Biochemist: The target is a bacterial thioredoxin-dependent peroxiredoxin: MAKTTSGKKNTPTKSAAKAATGLIDQGKTAPAFTLLDQARKNRSLKDLRGKWVVLYFYPRDDTSGCTKEACQFRDVMSTLKTSKAVVLGVSPDDEASHTRFREKYDLPFDLLADTDKKVCTKFGVWQHKSMYGRKYMGVVRTTYLIDPKGKVARRWDKVKVPGHEHEVLDAIRELR

The starting nanobody, numbered sequentially along its chain, is: EVQLVESGGGLVQAGGSLRLSCVASGITLSNDGLAWYRQPPGNERDWVATIKGGKTEYADSVKGRFTVSRDNAKNTLYLQMNSLEPEDTATYYCWDYDYEIWGQGTLVTVSS

Predicted starting complex, target first:
Amino acid sequence: MAKTTSGKKNTPTKSAAKAATGLIDQGKTAPAFTLLDQARKNRSLKDLRGKWVVLYFYPRDDTSGCTKEACQFRDVMSTLKTSKAVVLGVSPDDEASHTRFREKYDLPFDLLADTDKKVCTKFGVWQHKSMYGRKYMGVVRTTYLIDPKGKVARRWDKVKVPGHEHEVLDAIRELR
Amino acid sequence: EVQLVESGGGLVQAGGSLRLSCVASGITLSNDGLAWYRQPPGNERDWVATIKGGKTEYADSVKGRFTVSRDNAKNTLYLQMNSLEPEDTATYYCWDYDYEIWGQGTLVTVSS
């Protein structure tokens, strides 16, 4: 029968927990990074202590879903600023692409160029994806809300763009 | 706006050839992977061919008959289809794995 049990010892099974899932759990300190923005200025989370940071990851500039998401954040930017929040968008596009995207849609926040996907990987958002049975790597649309102390206060996985900006605003109101 | 537009489809007899084109606008076609897929009538989309970093891969059903290529100067992806069979009848779509966008498709009909 059954199970035995195994009297378990105090083996540190928590090490068997999936600490290596890739995505950063709520309550953890967000990984450090430095990336160039659209104007080739260095940006780091460290410089934003004291503010809420909406760090959102998206696949590529100037595509339908990514444009809608960026414009949604743009359209609520005054409310975000009142809540002492900063928005940073991150994608593998280079600085020139980000400049064109920002200008085309009048985006009032910085876009960060993660051209080698190292920061996307560090935040666990560079993942295996599938298209009709064919596997490939890509950015999974993900938003991290980072609190003024640099900790992940909330995470949205596989973001569905309609209404997402209001989800983020609501979370800031709940958590501050 | 980023778009992919396929063209070159049509009616052709079995044994014939067609060349499909997929022109990108708003971006330069990526090096991270471009593909052709097809959707036979009444079926789901199936992968046909991929080109990534100069390397090509093909579905077993088209290997030796189809050739995927790109022309960077024209920002265009091609699918050369030779020795067409009635089972190749489908709407053909190009796909950019990096931008995750589809074209609108071009219909290929192969008559016996």
């Amino acid at each position: 029968m059954a199970k035995t049990t195994s009297g378990k010892k105090n083996t540190p099974t928590k090490s068997a927990a999936k600490a290596a899932t890739g995505l950063i759990d709520q309550g953890k300190t967000a990984p450090a990074f430095t990336l160039l923005d659209q104007a080739r200025k260095n940006r780091s989370l460290k410089d934003l202590r004291g503010k809420w940071v909406v760090l959102y990851f998206y696949p590529r500039d100037d595509t339908s879903g990514c444009t809608k998401e960026a414009c949604q954040f743009r359209d609520v930017m005054s409310t975000l600023k009142t809540s002492k929040a900063v928005v940073l968008g991150v994608s593998p596009d280079d600085e020139a692409s980000h400049t064109r995207f920002r200008e085309k849609y009048d985006l009032p926040f910085d876009l960060l160029a993660d051209t080698d996907k190292k920061v996307c990987t560090k935040f666990g958002v560079w993942q295996h994806k599938s298209m009709y049975g064919r596997k490939y790597m890509g950015v999974v649309r993900t938003t991290y809300l980072i609190d003024p102390k640099g900790k992940v206060a909330r995470r949205w996985d596989k973001v569905k763009v309609p209404g997402h900006e209001h989800e983020v605003l609501d979370a800031i109101r709940e958590l501050r | 706006e980023v778009q992919l537009v396929e063209s070159g489809g049509g009616l052709v007899q079995a044994g014939g050839s067609l060349r499909l084109s997929c022109v990108a606008s708003g971006i330069t076609l990526s090096n991270d992977g471009l593909a052709w897929y097809r959707q036979p009538p009444g079926n789901e989309r199936d992968w046909v061919a991929t080109i990534k970093g100069g390397k090509t891969e093909y579905a077993d059903s088209v290997k030796g008959r189809f050739t995927v290529s790109r022309d960077n100067a024209k920002n265009t992806l091609y699918l050369q289809m030779n020795s067409l069979e009635p089972e190749d009848t489908a709407t053909y779509y190009c796909w950019d794995y990096d931008y995750e966008i589809w074209g609108q498709g071009t219909l290929v009909t192969v008559s016996s």

Structural biologist: All the structures and changes in binding here are computed, not measured.

Biochemist: Is predicted binding lower or higher after changing the binder's Trp95 to Phe and Asp98 to Gln?

Structural biologist: Much lower than for the starting design, our reference. In CDR3, Trp95 rests against the target's Met131 and Asp98 forms a salt bridge with its Arg60. The variant has no reliable pose, perhaps because it gives up both ring surface and charge.

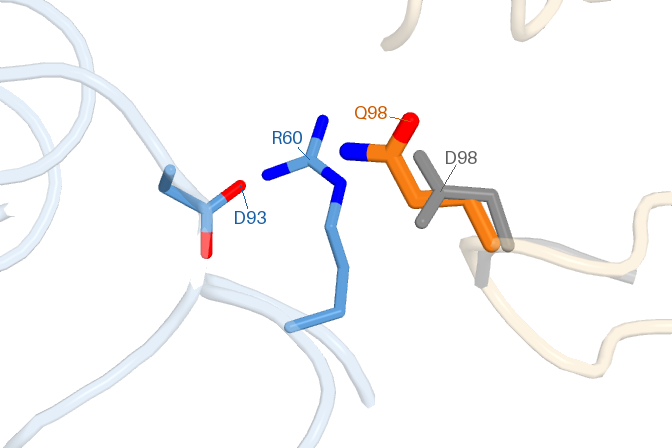
Asp98 to Gln near Arg60 and Asp93, with the old side chain gray, the new one orange and target residues blue. The close-ups each come from a single predicted structure, whose polar contacts are dashed; a bond that most other predictions lack is treated as absent in the text.

Biochemist: Briefly, what do Asn31 to Asp and Thr50 to Glu do?

Structural biologist: They improve predicted binding, and this becomes the reference. In CDR2, Thr50 only grazes the target's Arg134, whereas the longer, acidic Glu forms a salt bridge with it. That plausibly helps, though Asp31 in CDR1 could contribute despite having no steady contact before or after.

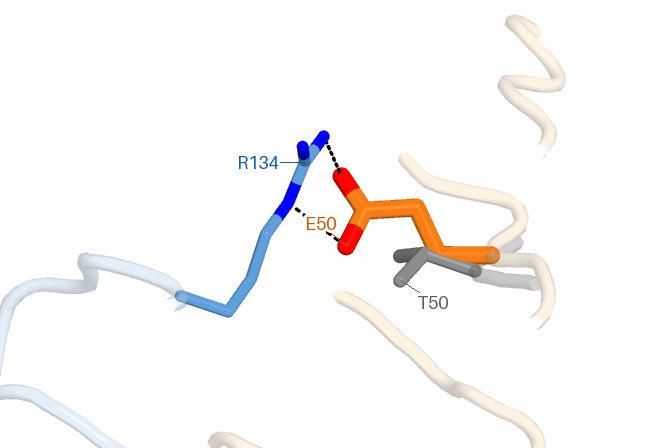
Thr50 to Glu beside the target's Arg134.

Biochemist: Suppose we change Tyr99 to Thr and Glu100 to His. Is that a poorer binder?

Structural biologist: Yes, predicted to be far poorer. In CDR3, Tyr99 lies against the target's Arg60, while Glu100 pairs with its Lys129 and both hydrogen-bonds to and packs against its Tyr136. Without the ring and the acid, no convincing pose emerges.

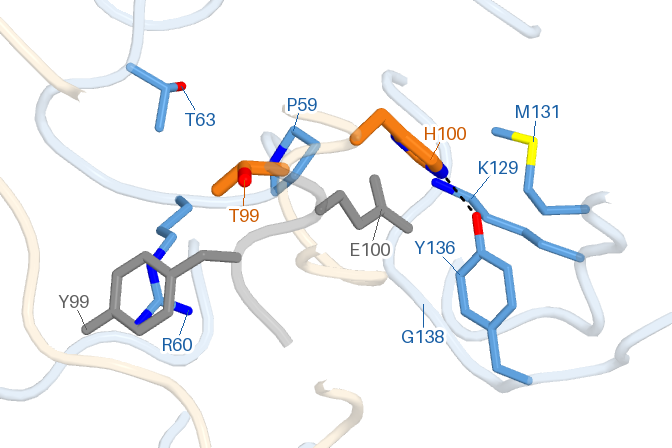
Glu100 to His and Tyr99 to Thr near the target's Arg60, Lys129 and Tyr136.

Biochemist: Do Glu57 to Thr and Asp98 to Tyr improve binding?

Structural biologist: No, they make predicted binding much worse. Position 57 in CDR2 loses its salt bridge to the target's Arg134, and position 98 its bridge to Arg60. Tyr98 gains packing and hydrogen bonds around the target's Pro59, Arg60 and Asp93, and Glu100 reaches Arg60, but framework Tyr37 loses its hydrogen bond to the target's Met131 backbone. The new contacts apparently cannot compensate.

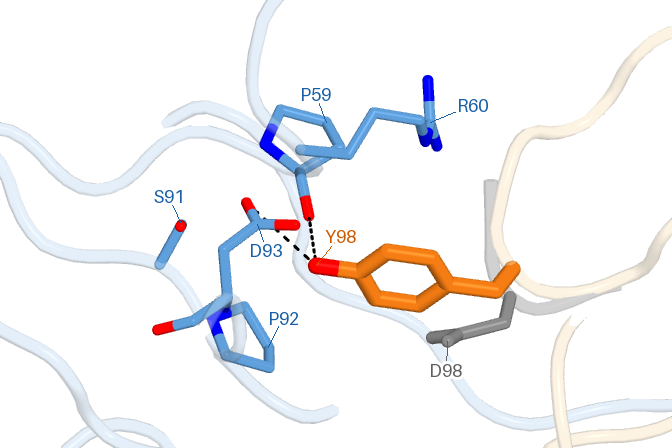
Asp98 to Tyr among the target's Pro59, Arg60, Pro92 and Asp93.

Biochemist: Is binding lower or higher with Asp98 to Leu and Tyr99 to Phe?

Structural biologist: Far lower in the prediction, with no dependable pose. Both original residues meet the target's Arg60. Phe keeps the ring but Leu cannot pair with a charge, so I suspect position 98 more.

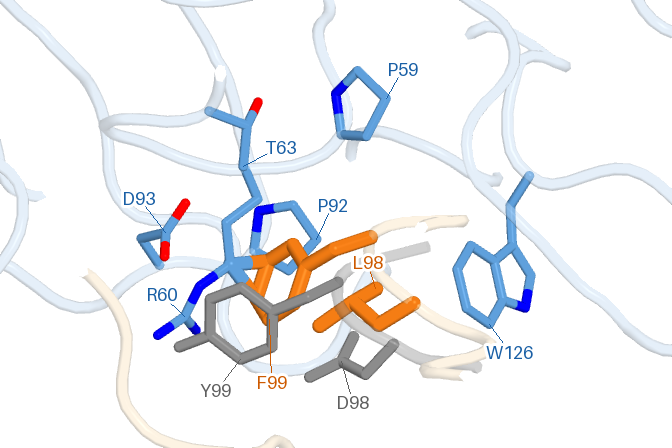
Tyr99 to Phe and Asp98 to Leu near the target's Arg60, Thr63 and Asp93.

Biochemist: In brief, Asp32 to Ser with Glu50 to Asn?

Structural biologist: Essentially no predicted effect, and the reference stays. Position 32 in CDR1 loses its salt bridge to the target's Lys117, and Asn50 only brushes Arg134. These charge pairs seem dispensable, perhaps because water competes well for exposed charges.

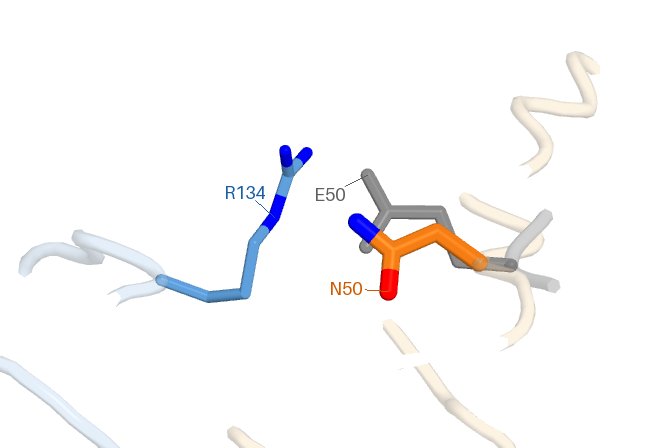
Glu50 to Asn beside the target's Arg134.

Biochemist: Would Tyr97 to Trp with Glu100 to Met give a poorer binder?

Structural biologist: Yes, a much poorer one is expected, and its placement is uncertain. Tyr97 in CDR3 and Glu100 both lean on the target's Tyr136. Trp may crowd that spot, and Met cannot replace the salt bridge to Lys129.

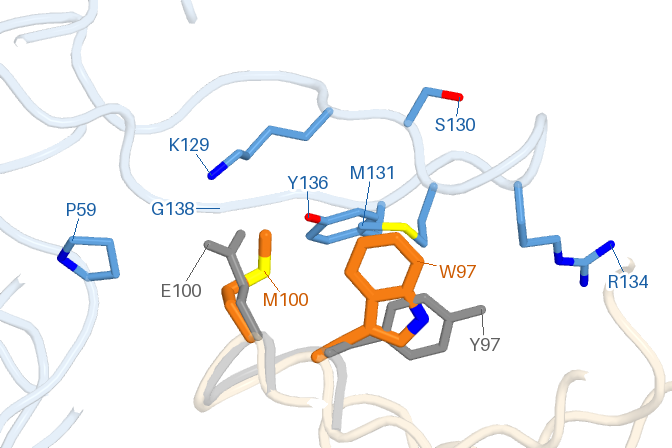
Glu100 to Met and Tyr97 to Trp, laid onto the earlier pose, near the target's Lys129, Arg134 and Tyr136.

Biochemist: Does pairing Glu50 to Asn with Tyr97 to Phe improve binding?

Structural biologist: Yes, it is predicted to, and both substitutions enter the reference. Asn50 trades the salt bridge with the target's Arg134 for a hydrogen bond. Phe97 keeps Tyr136 and adds packing against Arg134, while Ile101 in CDR3 now meets the target's Thr63. Dropping the hydroxyl may let the ring sit more snugly. Asn50 brought no gain alongside Ser32, which hints at Phe97 without isolating it.

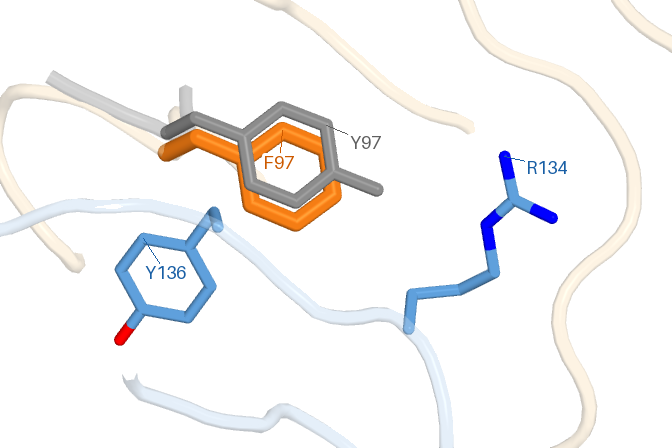
Tyr97 to Phe beside the target's Arg134 and Tyr136.

Biochemist: After Trp95 to Phe and Tyr99 to Ile, is binding lower or higher?

Structural biologist: The model puts it far lower and finds no secure pose. Trp95 covers the target's Met131, and Tyr99 its Arg60 and Thr63. Both replacements are hydrophobic but smaller, so they may leave those surfaces poorly covered.

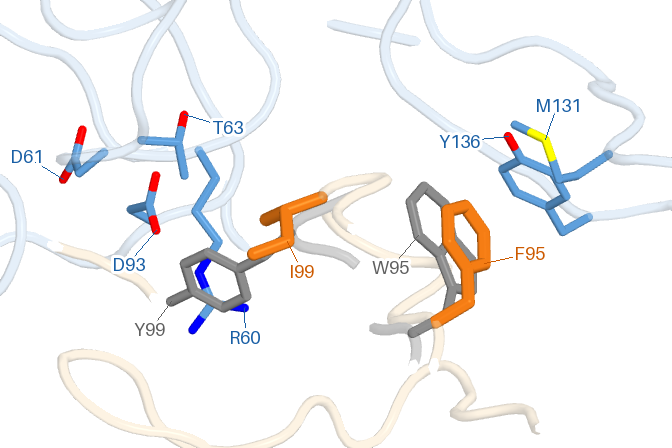
Tyr99 to Ile and Trp95 to Phe near the target's Arg60, Thr63 and Met131.

Biochemist: Briefly, Tyr99 to Arg with Ile101 to Pro?

Structural biologist: That impairs predicted binding, and the pose shifts. Arg99 still touches the target's Thr63 and hydrogen-bonds to its Asp62 backbone, but sits close to Arg60, where like charges probably repel. Pro101 lets go of Thr63. The binder's Asp96 replaces Asp98 as Arg60's partner and Asp32 pairs with Lys117, while Trp95 moves from Met131 to Tyr136 and Phe97 leaves Arg134.

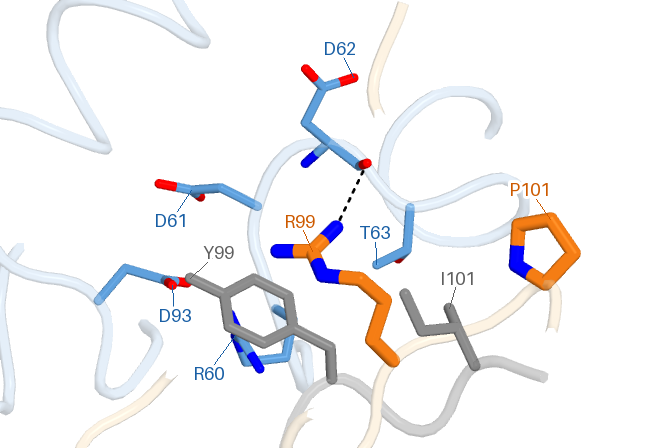
Tyr99 to Arg and Ile101 to Pro near the target's Arg60, Asp62 and Thr63.

Biochemist: Suppose Phe97 to Trp and Glu100 to Asp are present. Is the binder poorer?

Structural biologist: Yes, it is modelled as poorer, and it docks differently. Trp97 leaves the target's Arg134 and Tyr136 for a patch including Arg141, Lys160 and Pro162. Asp100 loses Lys129 and Tyr136 and merely skims Ser64. A bulkier ring and a shorter acid may not fit the original site.

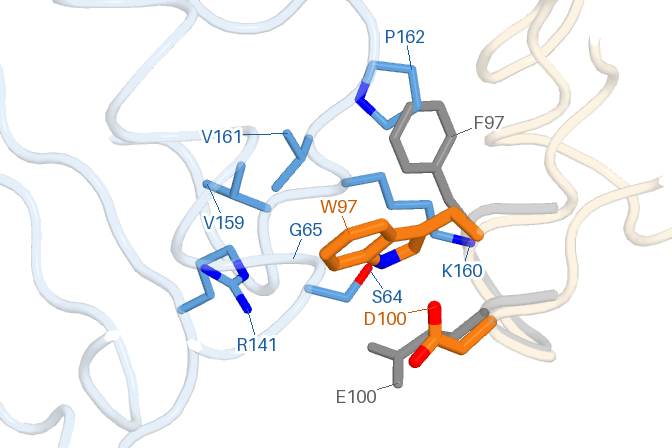
Phe97 to Trp and Glu100 to Asp, with the old binder laid onto the new pose, near the target's Ser64, Arg141, Lys160 and Pro162.

Biochemist: Do Glu100 to Asp and Ile101 to Leu improve binding?

Structural biologist: No, predicted binding is far worse, with no trustworthy pose. Both substitutions are conservative, but Asp is a methylene shorter and may not reach the target's Lys129 and Tyr136. Leu's different branching could also disturb the packing on Thr63.

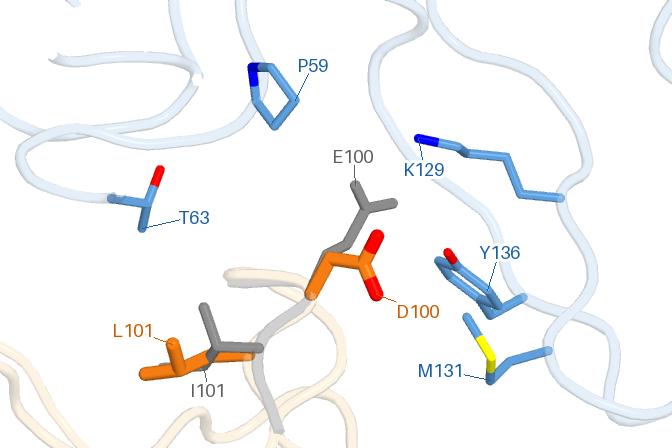
Glu100 to Asp and Ile101 to Leu, laid onto the earlier pose, near the target's Thr63, Lys129 and Tyr136.

Biochemist: Is binding lower or higher after Leu29 to Phe and Asn50 to Gln?

Structural biologist: Higher in the prediction, so this is the new reference. Gln50 keeps the hydrogen bond to the target's Arg134, and position 29 in CDR1 has no lasting contact either way. The binder's Glu1 gains a hydrogen bond to the target's Ser64 backbone. The contacts at the substituted positions don't explain the gain.

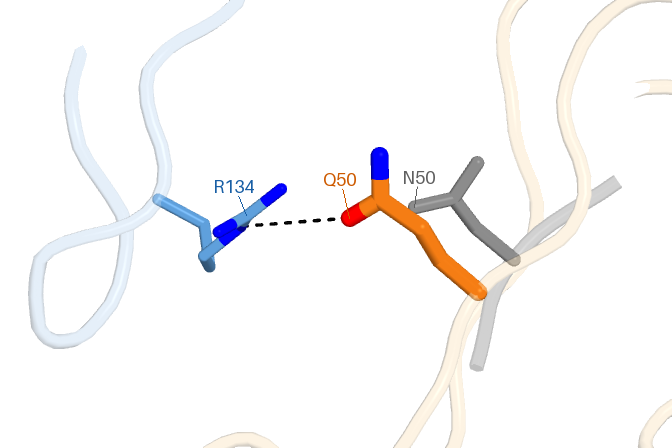
Asn50 to Gln beside the target's Arg134.

Biochemist: In short, Tyr99 to Lys with Glu100 to Asp?

Structural biologist: They severely impair predicted binding, leaving no clear pose. Lys puts a positive charge where a ring lay on the target's Arg60, and Asp again shortens the acid that reached Lys129 and Tyr136. Either could be responsible.

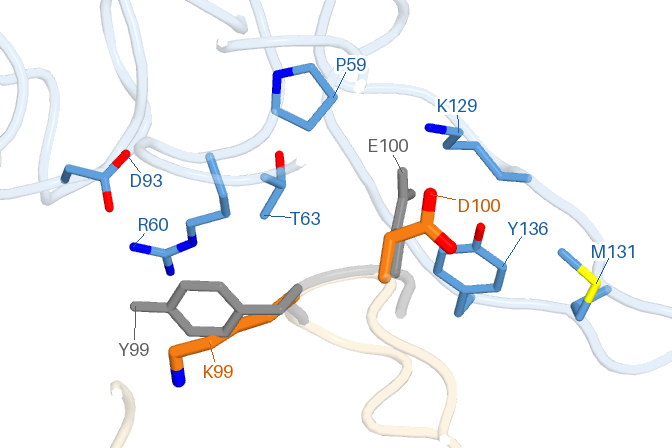
Glu100 to Asp and Tyr99 to Lys, laid onto the earlier pose, near the target's Arg60, Lys129 and Tyr136.

Biochemist: With Asp98 to Leu and Ile101 to Pro, would the binder be poorer?

Structural biologist: Yes, far poorer by prediction, and it cannot be placed reliably. Leu removes the charge facing the target's Arg60, while Pro replaces the side chain resting on Thr63 and may distort the CDR3 backbone.

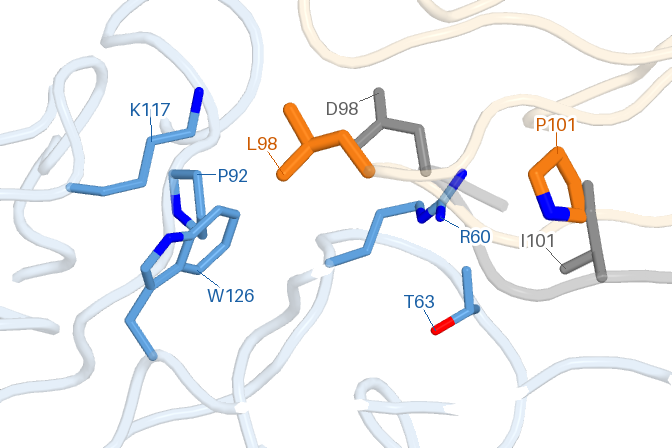
Asp98 to Leu and Ile101 to Pro near the target's Arg60 and Thr63.

Biochemist: Do Phe97 to Tyr and Glu100 to Asp improve binding?

Structural biologist: No, computed binding is much worse, without a settled pose. Phe97 packs against the target's Arg134 and Tyr136, but earlier references docked well enough with Tyr there. That points to Asp100, probably too short for Lys129 and Tyr136, as the larger problem.

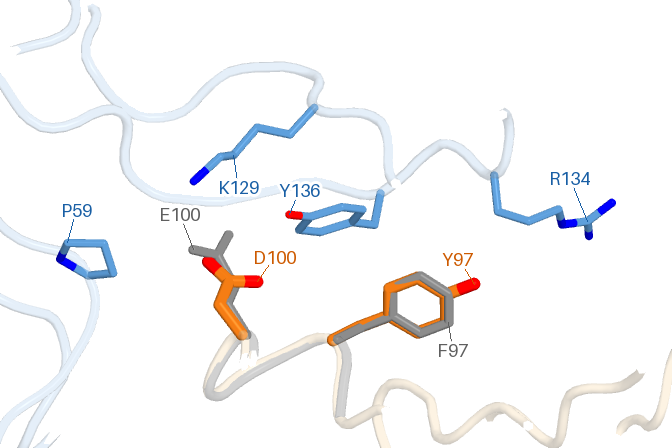
Glu100 to Asp and Phe97 to Tyr, laid onto the earlier pose, near the target's Lys129, Arg134 and Tyr136.

Biochemist: Is binding lower or higher with Glu57 to Asp and Tyr99 to Trp?

Structural biologist: It is predicted to be far lower. Asp57 keeps the salt bridge to the target's Arg134, and Trp99 keeps Arg60 and adds Thr63. However, the binder's Glu1 and Val2 lose their hydrogen bonds to the target's backbone at Ser64 and Asp62. The larger ring may displace the binder's N-terminus, though that hardly explains so large a drop.

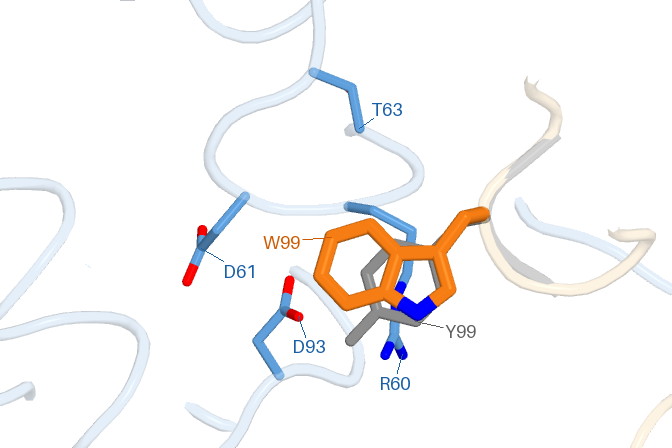
Tyr99 to Trp near the target's Arg60 and Thr63.

Biochemist: Briefly, Phe97 to Leu with Tyr99 to Leu?

Structural biologist: Predicted binding falls sharply, and no credible pose remains. The original rings lie against the target's Arg134, Tyr136 and Arg60. Leu is hydrophobic too, but lacks the flat aromatic face that suits arginine and tyrosine.

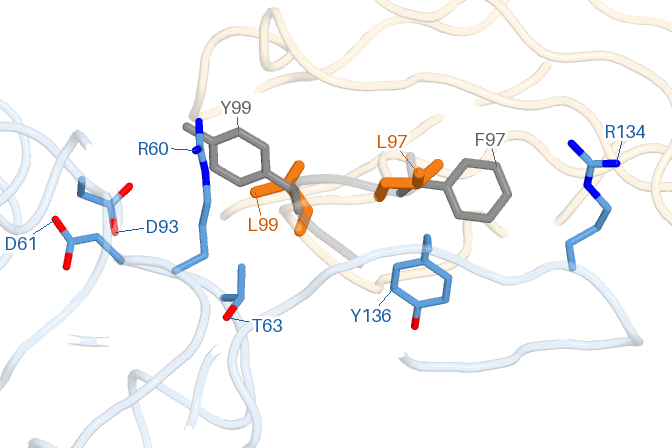
Tyr99 to Leu and Phe97 to Leu near the target's Arg60, Arg134 and Tyr136.

Biochemist: Which design is best overall?

Structural biologist: The reference from step 13, carrying Phe29, Asp31, Gln50 and Phe97. It is predicted to bind far better than the start, with moderate confidence in its interface: EVQLVESGGGLVQAGGSLRLSCVASGITFSDDGLAWYRQPPGNERDWVAQIKGGKTEYADSVKGRFTVSRDNAKNTLYLQMNSLEPEDTATYYCWDFDYEIWGQGTLVTVSS

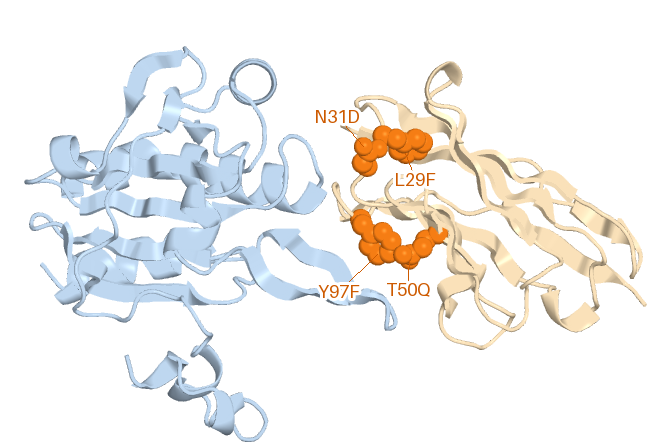
The final complex, with the target pale blue, the binder pale orange and side chains that differ from the start as orange spheres.

Biochemist: What does this target want from a binder?

Structural biologist: The predictions favor acids and aromatic rings against its basic side chains. CDR3 carries much of the interface: Asp98 and Tyr99 meet the target's Arg60, the long acid Glu100 reaches Lys129 and Tyr136, Phe97 lies on Arg134 and Tyr136, and Ile101 touches Thr63. The binder's Trp95 and framework Tyr37, Arg45 and Trp102 cover the target's Met131 and Tyr132. Its Arg134 also takes Trp47, Glu57 and a polar partner at position 50, which need not be charged.

The predictions disfavor removing the acid at 98, shortening or neutralizing Glu100, shrinking Trp95, putting Trp at 97, and replacing Tyr99, including with a positive residue. Every step changed a pair of residues, so these preferences are inferred from recurring patterns.